Biochemist: This site on lumazine-binding protein mixes greasy strand side chains, a helix bearing charges and exposed backbone. How does a nanobody cover the nonpolar parts while satisfying the polar ones?

The target: MKQFDAKIITELVDTYMQAVYNGDIETLQTIFYGDAAMYGYLNGYGVMATPQVFYDDINSKPTMKENGDDCQYVITHLQVEGNIASVCMQVEGFYGEATVIDMFHLMKIEGVWKITCKTFSQR

The starting nanobody: QVQLVESGGGLVQAGGSLRLSCAASGLTSGVFQVGWFRQAPGKEREFVAAILSKDRTLYADSVKGRFTISRDNSKNTQYLQMNSLKPEDTAVYYCAALQFTDSSGDYAEFYWGQGTQVTVSS

The two are predicted to dock like this:
Amino acid sequence: MKQFDAKIITELVDTYMQAVYNGDIETLQTIFYGDAAMYGYLNGYGVMATPQVFYDDINSKPTMKENGDDCQYVITHLQVEGNIASVCMQVEGFYGEATVIDMFHLMKIEGVWKITCKTFSQR
Amino acid sequence: QVQLVESGGGLVQAGGSLRLSCAASGLTSGVFQVGWFRQAPGKEREFVAAILSKDRTLYADSVKGRFTISRDNSKNTQYLQMNSLKPEDTAVYYCAALQFTDSSGDYAEFYWGQGTQVTVSS
Repeated sequence: MKQFDAKIITELVDTYMQAVYNGDIETLQTIFYGDAAMYGYLNGYGVMATPQVFYDDINSKPTMKENGDDCQYVITHLQVEGNIASVCMQVEGFYGEATVIDMFHLMKIEGVWKITCKTFSQR
Repeated sequence: QVQLVESGGGLVQAGGSLRLSCAASGLTSGVFQVGWFRQAPGKEREFVAAILSKDRTLYADSVKGRFTISRDNSKNTQYLQMNSLKPEDTAVYYCAALQFTDSSGDYAEFYWGQGTQVTVSS
């Protein structure tokens, strides 16, 4: 039964940002669907990838926590429709000074919300 | 029922200042984000500034250091102080709130004001 789904999704987004900030891949693996699509643009260069590529990138450099970055986000869209949802957010101070736009699509799979698609733009 | 009403827009020369106000009614303890967005002609609506949980503030990079968001809980009103205005700040400015629509937290919605025009001449 669907209870607190919008609240759960806002908590999932916060968990996502904390996990990225800390370089916590194990937590990210709990919130991404394993075959999720991660498509976007990094400084104008297109990327079509899976979450594993994202995890490898996080592991390839110091974490935002180690850098002491002041990274925050704001939700710019949130919609829940039964067992599917979408969230858009704007991240400021990503690895110091980058702005990231993230667009998530989510599904409730066996009672658990998972990110199935992330479309993004980092500038 | 949530109602957001903006005021304070107008025409100003570059380098000038404006203060926008947003009078709100119907917001509940379930609100977790309030802020300002803007939309220039032919462009998508973009984030400007927000008051987040625990009273943290966040600003878009393009306005950081020039704009200040604040609130007066006694008047249920939010303010956007805009200093050092530039022609690229020209837009319709919208007050917005993100709030759960029911006590169960199954849904949330953005609530928007009607907008107030800010025009910055060079």

Structural biologist: The starting design sets aromatic side chains against both helix and strand, and hydrogen-bonds to the target's backbone. Every structure and outcome here is a computed prediction, not a measurement. Numbering runs sequentially along each chain, without an antibody scheme.

Biochemist: Would Leu98→Met, in the binder's CDR3, be expected to raise or lower binding?

Structural biologist: Lower it sharply, most likely. Leu98 rests against the target's strand residue Ile75, and the mutant has no reliable pose. Methionine is also greasy, so leucine's branched shape may matter.

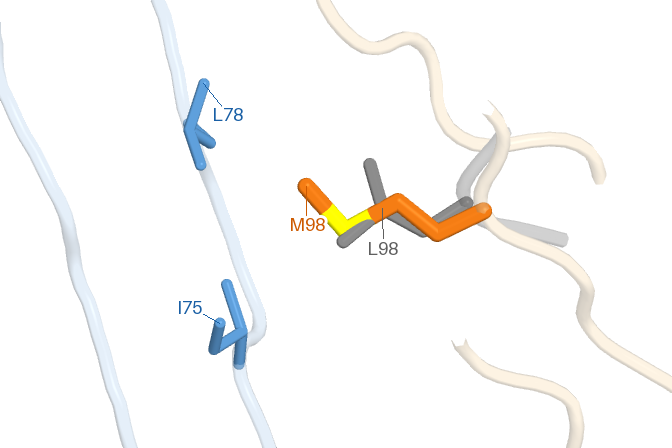
Leu98→Met near Ile75 and Leu78, with the old side chain gray, the new one orange and target residues blue. In every panel, a dashed line is a polar contact in that particular model; only those that persist from model to model count as bonds in the text.

Biochemist: How does Phe100→Asn, also in CDR3, affect the bound state?

Structural biologist: It is predicted to be greatly destabilised. The ring covers Ala6 and Lys7 on the target's helix, probably too much surface for a small amide to replace. No convincing complex emerges.

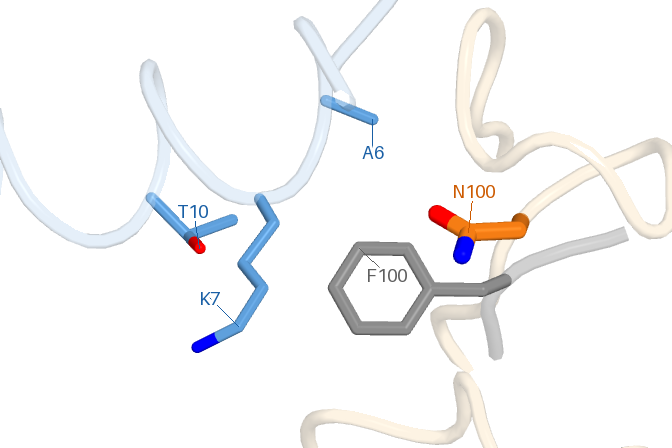
Phe100→Asn beside the target's Ala6, Lys7 and Thr10.

Biochemist: Is Gln33→Met, in CDR1, expected to increase affinity?

Structural biologist: No, a decrease is expected. Glutamine touches the target's Val74 and Ile75 and hydrogen-bonds to the Ile75 backbone. Methionine has similar reach but no amide, which may explain its uncertain pose.

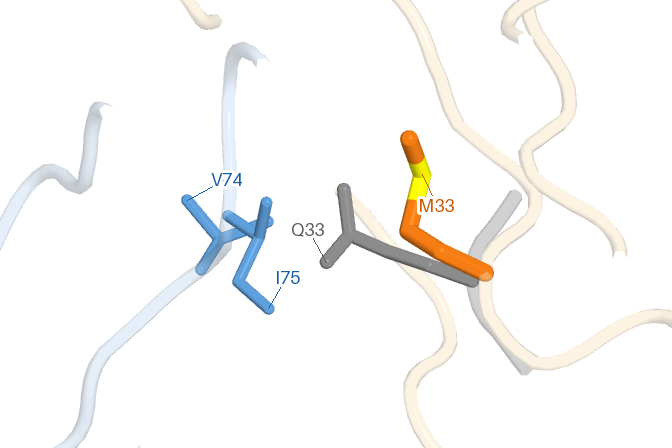
Gln33→Met beside the target's Val74 and Ile75.

Biochemist: Is Phe100→Thr predicted to raise or lower binding?

Structural biologist: Lower it substantially, the prediction says. The binder cannot be placed with confidence; threonine presumably falls short of the target's Ala6 and Lys7.

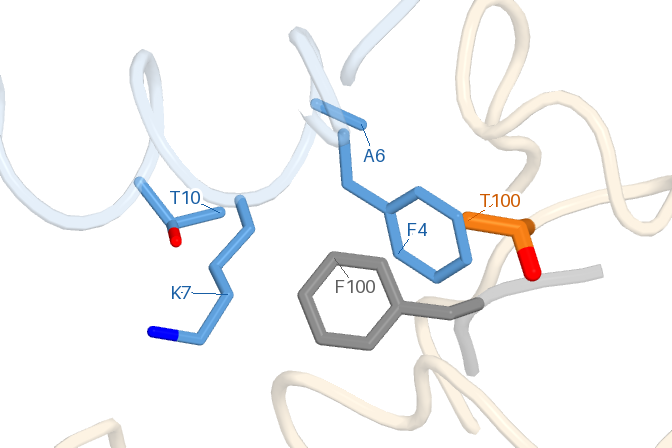
Phe100→Thr near the target's Phe4, Ala6, Lys7 and Thr10.

Biochemist: What does Ser53→Arg, in CDR2, do to the bound state?

Structural biologist: It is predicted to stabilise it, making this the best design so far. Neither residue holds a steady target contact here, so the contacts don't explain the gain, though a positive charge might suit the target's nearby Asp14.

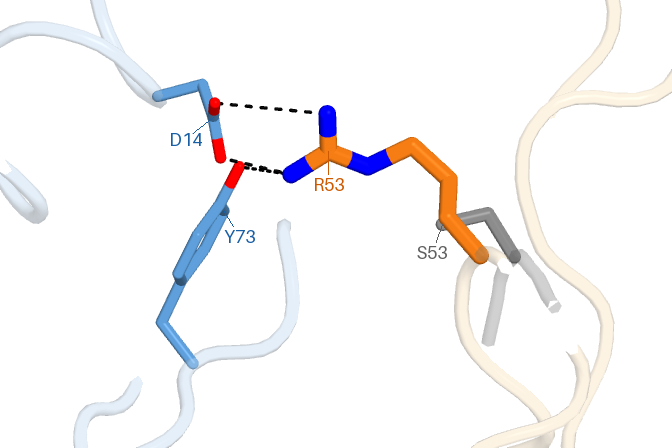
Ser53→Arg with the target's Asp14 and Tyr73.

Biochemist: With Arg53 in place, is Ser104→Asp in CDR3 expected to increase affinity?

Structural biologist: No real change is expected, so serine stays. Aspartate keeps serine's contact with the target's loop residue Phe4 and adds a salt bridge to Lys2. Perhaps that pairing only repays the cost of shedding water.

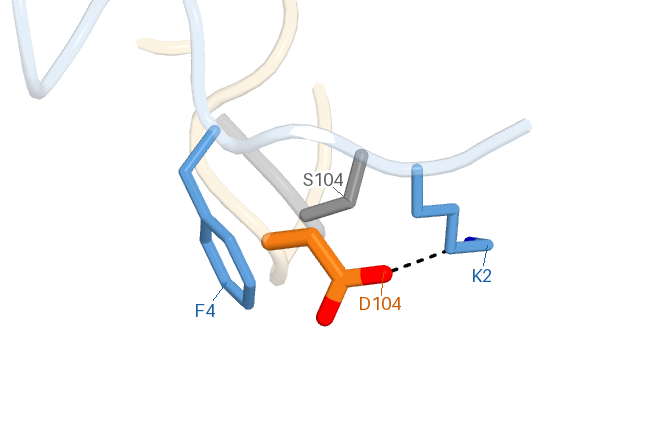
Ser104→Asp beside the target's Lys2 and Phe4.

Biochemist: Which way would Asp106→Pro, in the same loop, move predicted binding?

Structural biologist: Far down, most likely, with no dependable pose. Asp106 hydrogen-bonds to the target's backbone at Gln3 and Phe4, and its own backbone pairs with Ala6. Proline lacks both the carboxylate and the backbone NH, and probably disrupts this network.

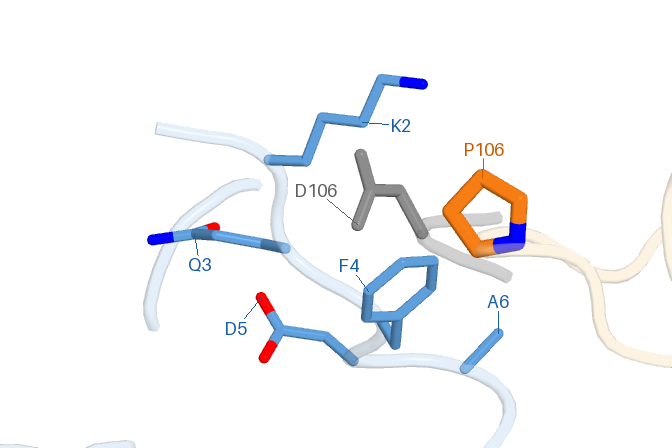
Asp106→Pro alongside the target's Lys2 through Ala6.

Biochemist: How does the bound state respond to Phe100→His?

Structural biologist: It is destabilised in the prediction. In the best design so far, Phe100 covers the target's Ala6, Lys7 and Thr10. Histidine keeps Lys7 and hydrogen-bonds to Thr10, but loses Ala6. Elsewhere, the binder's Leu52 gains contact with Gln72, while Gly105 loses backbone bonds to Ala6 and Lys7, and Asp106 its bond to Phe4. A smaller, polar ring seems only a partial substitute.

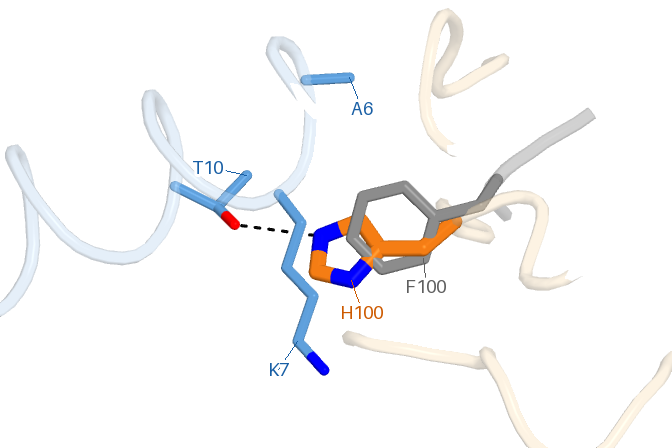
Phe100→His beside the target's Ala6, Lys7 and Thr10.

Biochemist: Is higher affinity expected from Gln33→Asn?

Structural biologist: No, a large drop is expected, and the pose is unresolved. The amide survives but is a carbon shorter, probably too short to reach the target's Ile75 backbone. Taken with methionine, this suggests both length and hydrogen bonding matter.

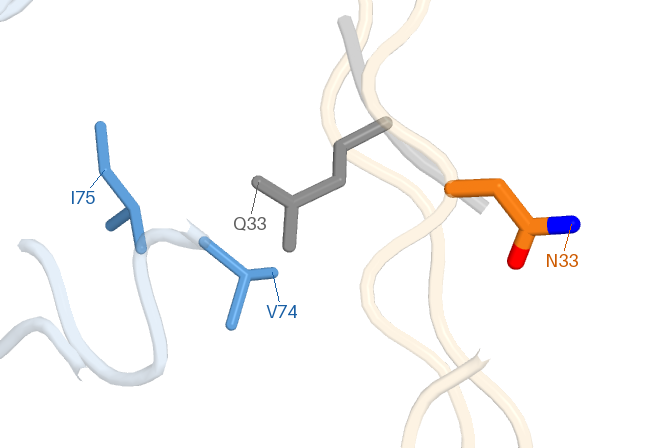
Gln33→Asn near the target's Val74 and Ile75.

Biochemist: Would Phe100→Gln be expected to strengthen or weaken binding?

Structural biologist: Weaken it greatly, by prediction, leaving no trustworthy pose. Glutamine is longer than asparagine, but still offers no ring to lay over the target's Ala6, Lys7 and Thr10.

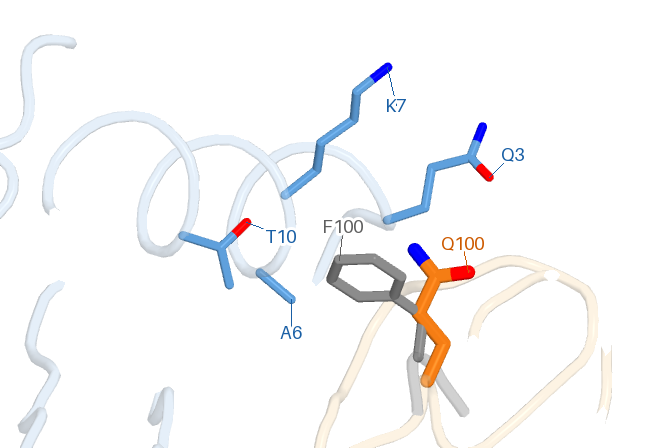
Phe100→Gln with the target's Gln3, Ala6, Lys7 and Thr10.

Biochemist: What is the impact of Phe110→Ser, late in CDR3, on the complex?

Structural biologist: Severe destabilisation is predicted. Phe110 lies across the target's strand at Ile75, Thr76 and His77. Serine would leave that surface largely bare, and the mutant finds no settled position.

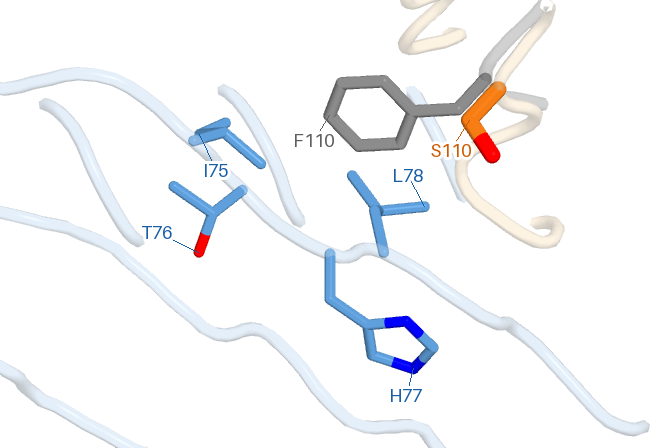
Phe110→Ser laid onto the earlier design's pose, near the target's Ile75 through Leu78.

Biochemist: Is Phe110→Asn predicted to increase affinity?

Structural biologist: No, a steep decrease is expected, again without a credible pose. Like serine, asparagine is small and polar, so that stretch of strand seems to need nonpolar bulk.

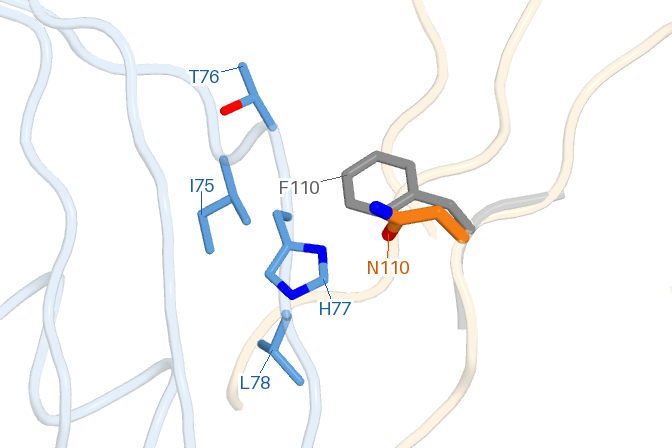
Phe110→Asn laid onto the earlier design's pose, near the target's Ile75 through Leu78.

Biochemist: Is Tyr107→Leu, in CDR3, expected to raise or lower binding?

Structural biologist: Neither, most likely, so tyrosine stays. It leans on the target's Val80, whereas leucine only grazes Val80 and Ala6. That contact apparently contributes little.

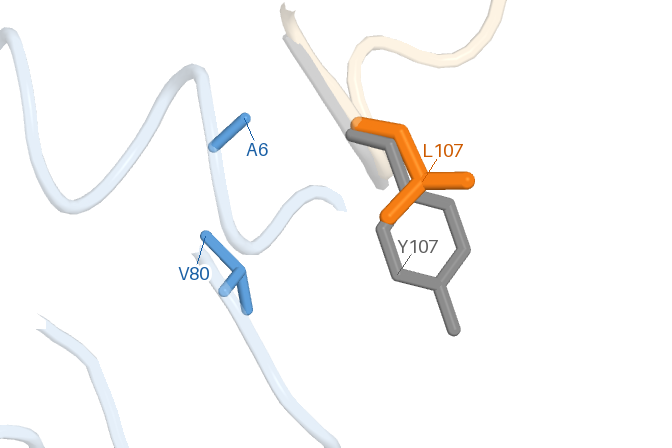
Tyr107→Leu near the target's Ala6 and Val80.

Biochemist: How would you characterise the effect of Leu52→Ile, in CDR2?

Structural biologist: The bound state is predicted to be stabilised, and the swap joins Arg53 in the best design so far. Leucine merely brushes the target's Gln72 and Tyr73, while isoleucine sits firmly against Gln72 and Val74. Branching nearer the backbone seems to fit this strand better.

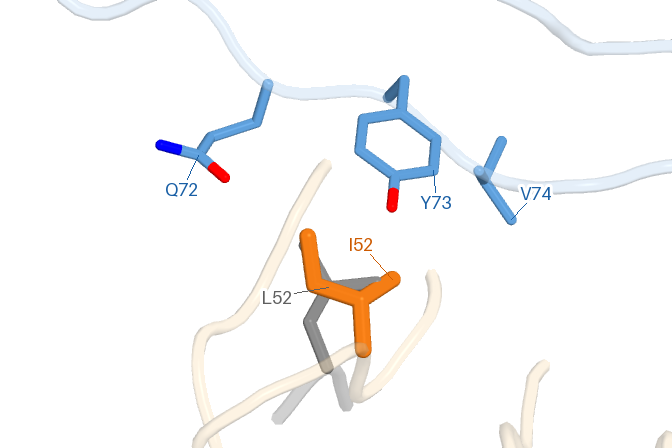
Leu52→Ile beside the target's Gln72, Tyr73 and Val74.

Biochemist: From there, is Ile52→Phe expected to increase affinity?

Structural biologist: No, a large decrease is expected, with no assured pose. The ring may be too bulky for isoleucine's space against the target's Gln72 and Val74.

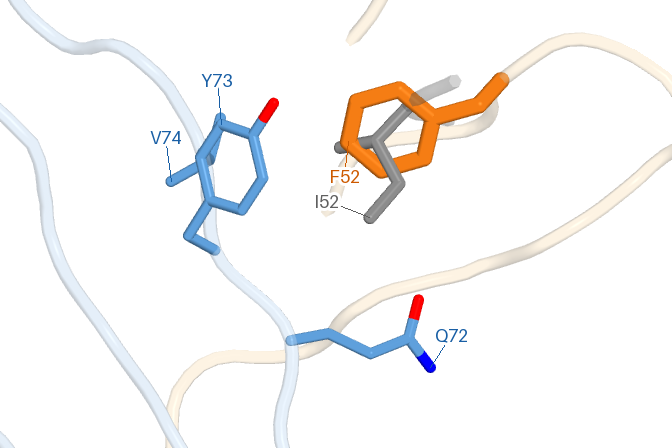
Ile52→Phe beside the target's Gln72, Tyr73 and Val74.

Biochemist: Would Leu58→Val, also in CDR2, be predicted to raise or lower binding?

Structural biologist: Raise it greatly, most likely, so valine is carried forward. It keeps leucine's contacts with the target's Gln72, Tyr73 and Glu92 but gives up Val74. The binder's Ile52 shifts from Gln72 to Tyr73, Asp106 gains a bond to the Gln3 backbone, and Arg53 loses a salt bridge it had formed with Asp14. A smaller side chain may let the surfaces settle together, though these exchanges don't clearly explain so large a gain.

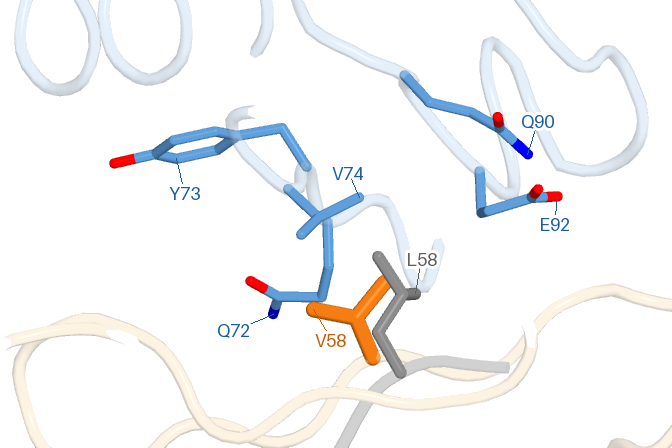
Leu58→Val with the target's Gln72, Tyr73, Val74, Gln90 and Glu92.

Biochemist: What does Phe32→Ile, in CDR1, do to the bound state?

Structural biologist: It is predicted to be essentially unaltered, so phenylalanine stays. Both residues contact the target's Thr10, suggesting a ring is optional. Arg53 regains its bridge to Asp14, while Gln33 loses touch with Val74 and Phe100 with Thr10.

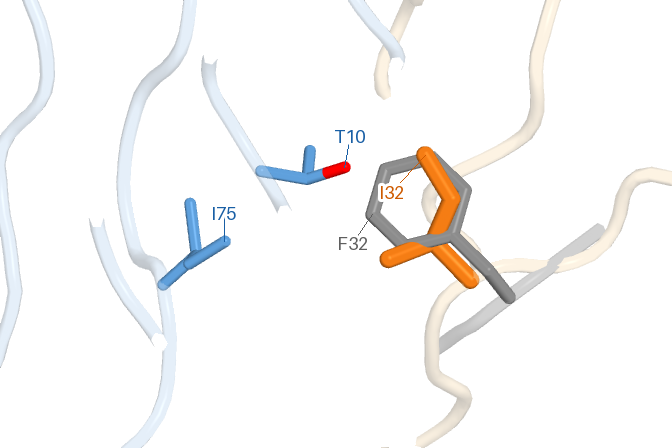
Phe32→Ile near the target's Thr10 and Ile75.

Biochemist: Which design comes out best overall?

Structural biologist: The one carrying Ser53→Arg, Leu52→Ile and Leu58→Val. It has a confidently modelled interface and is predicted to bind far better than the start.

Its sequence: QVQLVESGGGLVQAGGSLRLSCAASGLTSGVFQVGWFRQAPGKEREFVAAIIRKDRTVYADSVKGRFTISRDNSKNTQYLQMNSLKPEDTAVYYCAALQFTDSSGDYAEFYWGQGTQVTVSS

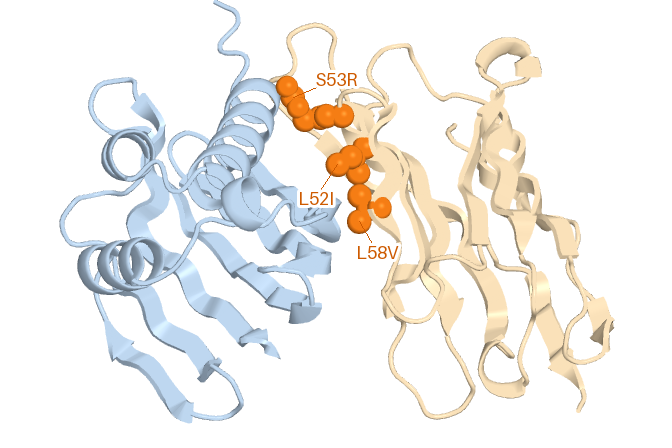
The final complex, with the target pale blue, the binder pale orange and side chains that differ from the start as orange spheres.

Biochemist: So what does this target want from a binder?

Structural biologist: Along the target's strand from Gln72 to His77, the predictions favor compact, branched side chains at binder positions 52 and 58, leucine at 98, phenylalanine at 110 and glutamine at 33 to reach the Ile75 backbone. Framework Phe37 and Phe47 also cover this strand, though neither was varied.

At the target's helix and preceding loop, they favor phenylalanine at 100, with Gly105 and Asp106 bonding to the backbone. Arginine is preferred to serine at 53, near the target's Asp14, although Arg56 makes that salt bridge in the final model. Positions 32, 104 and 107 tolerate the swaps tried.

They argue against polar replacements at 100 or 110, proline at 106, phenylalanine at 52, methionine at 33 or 98, and a shorter amide at 33.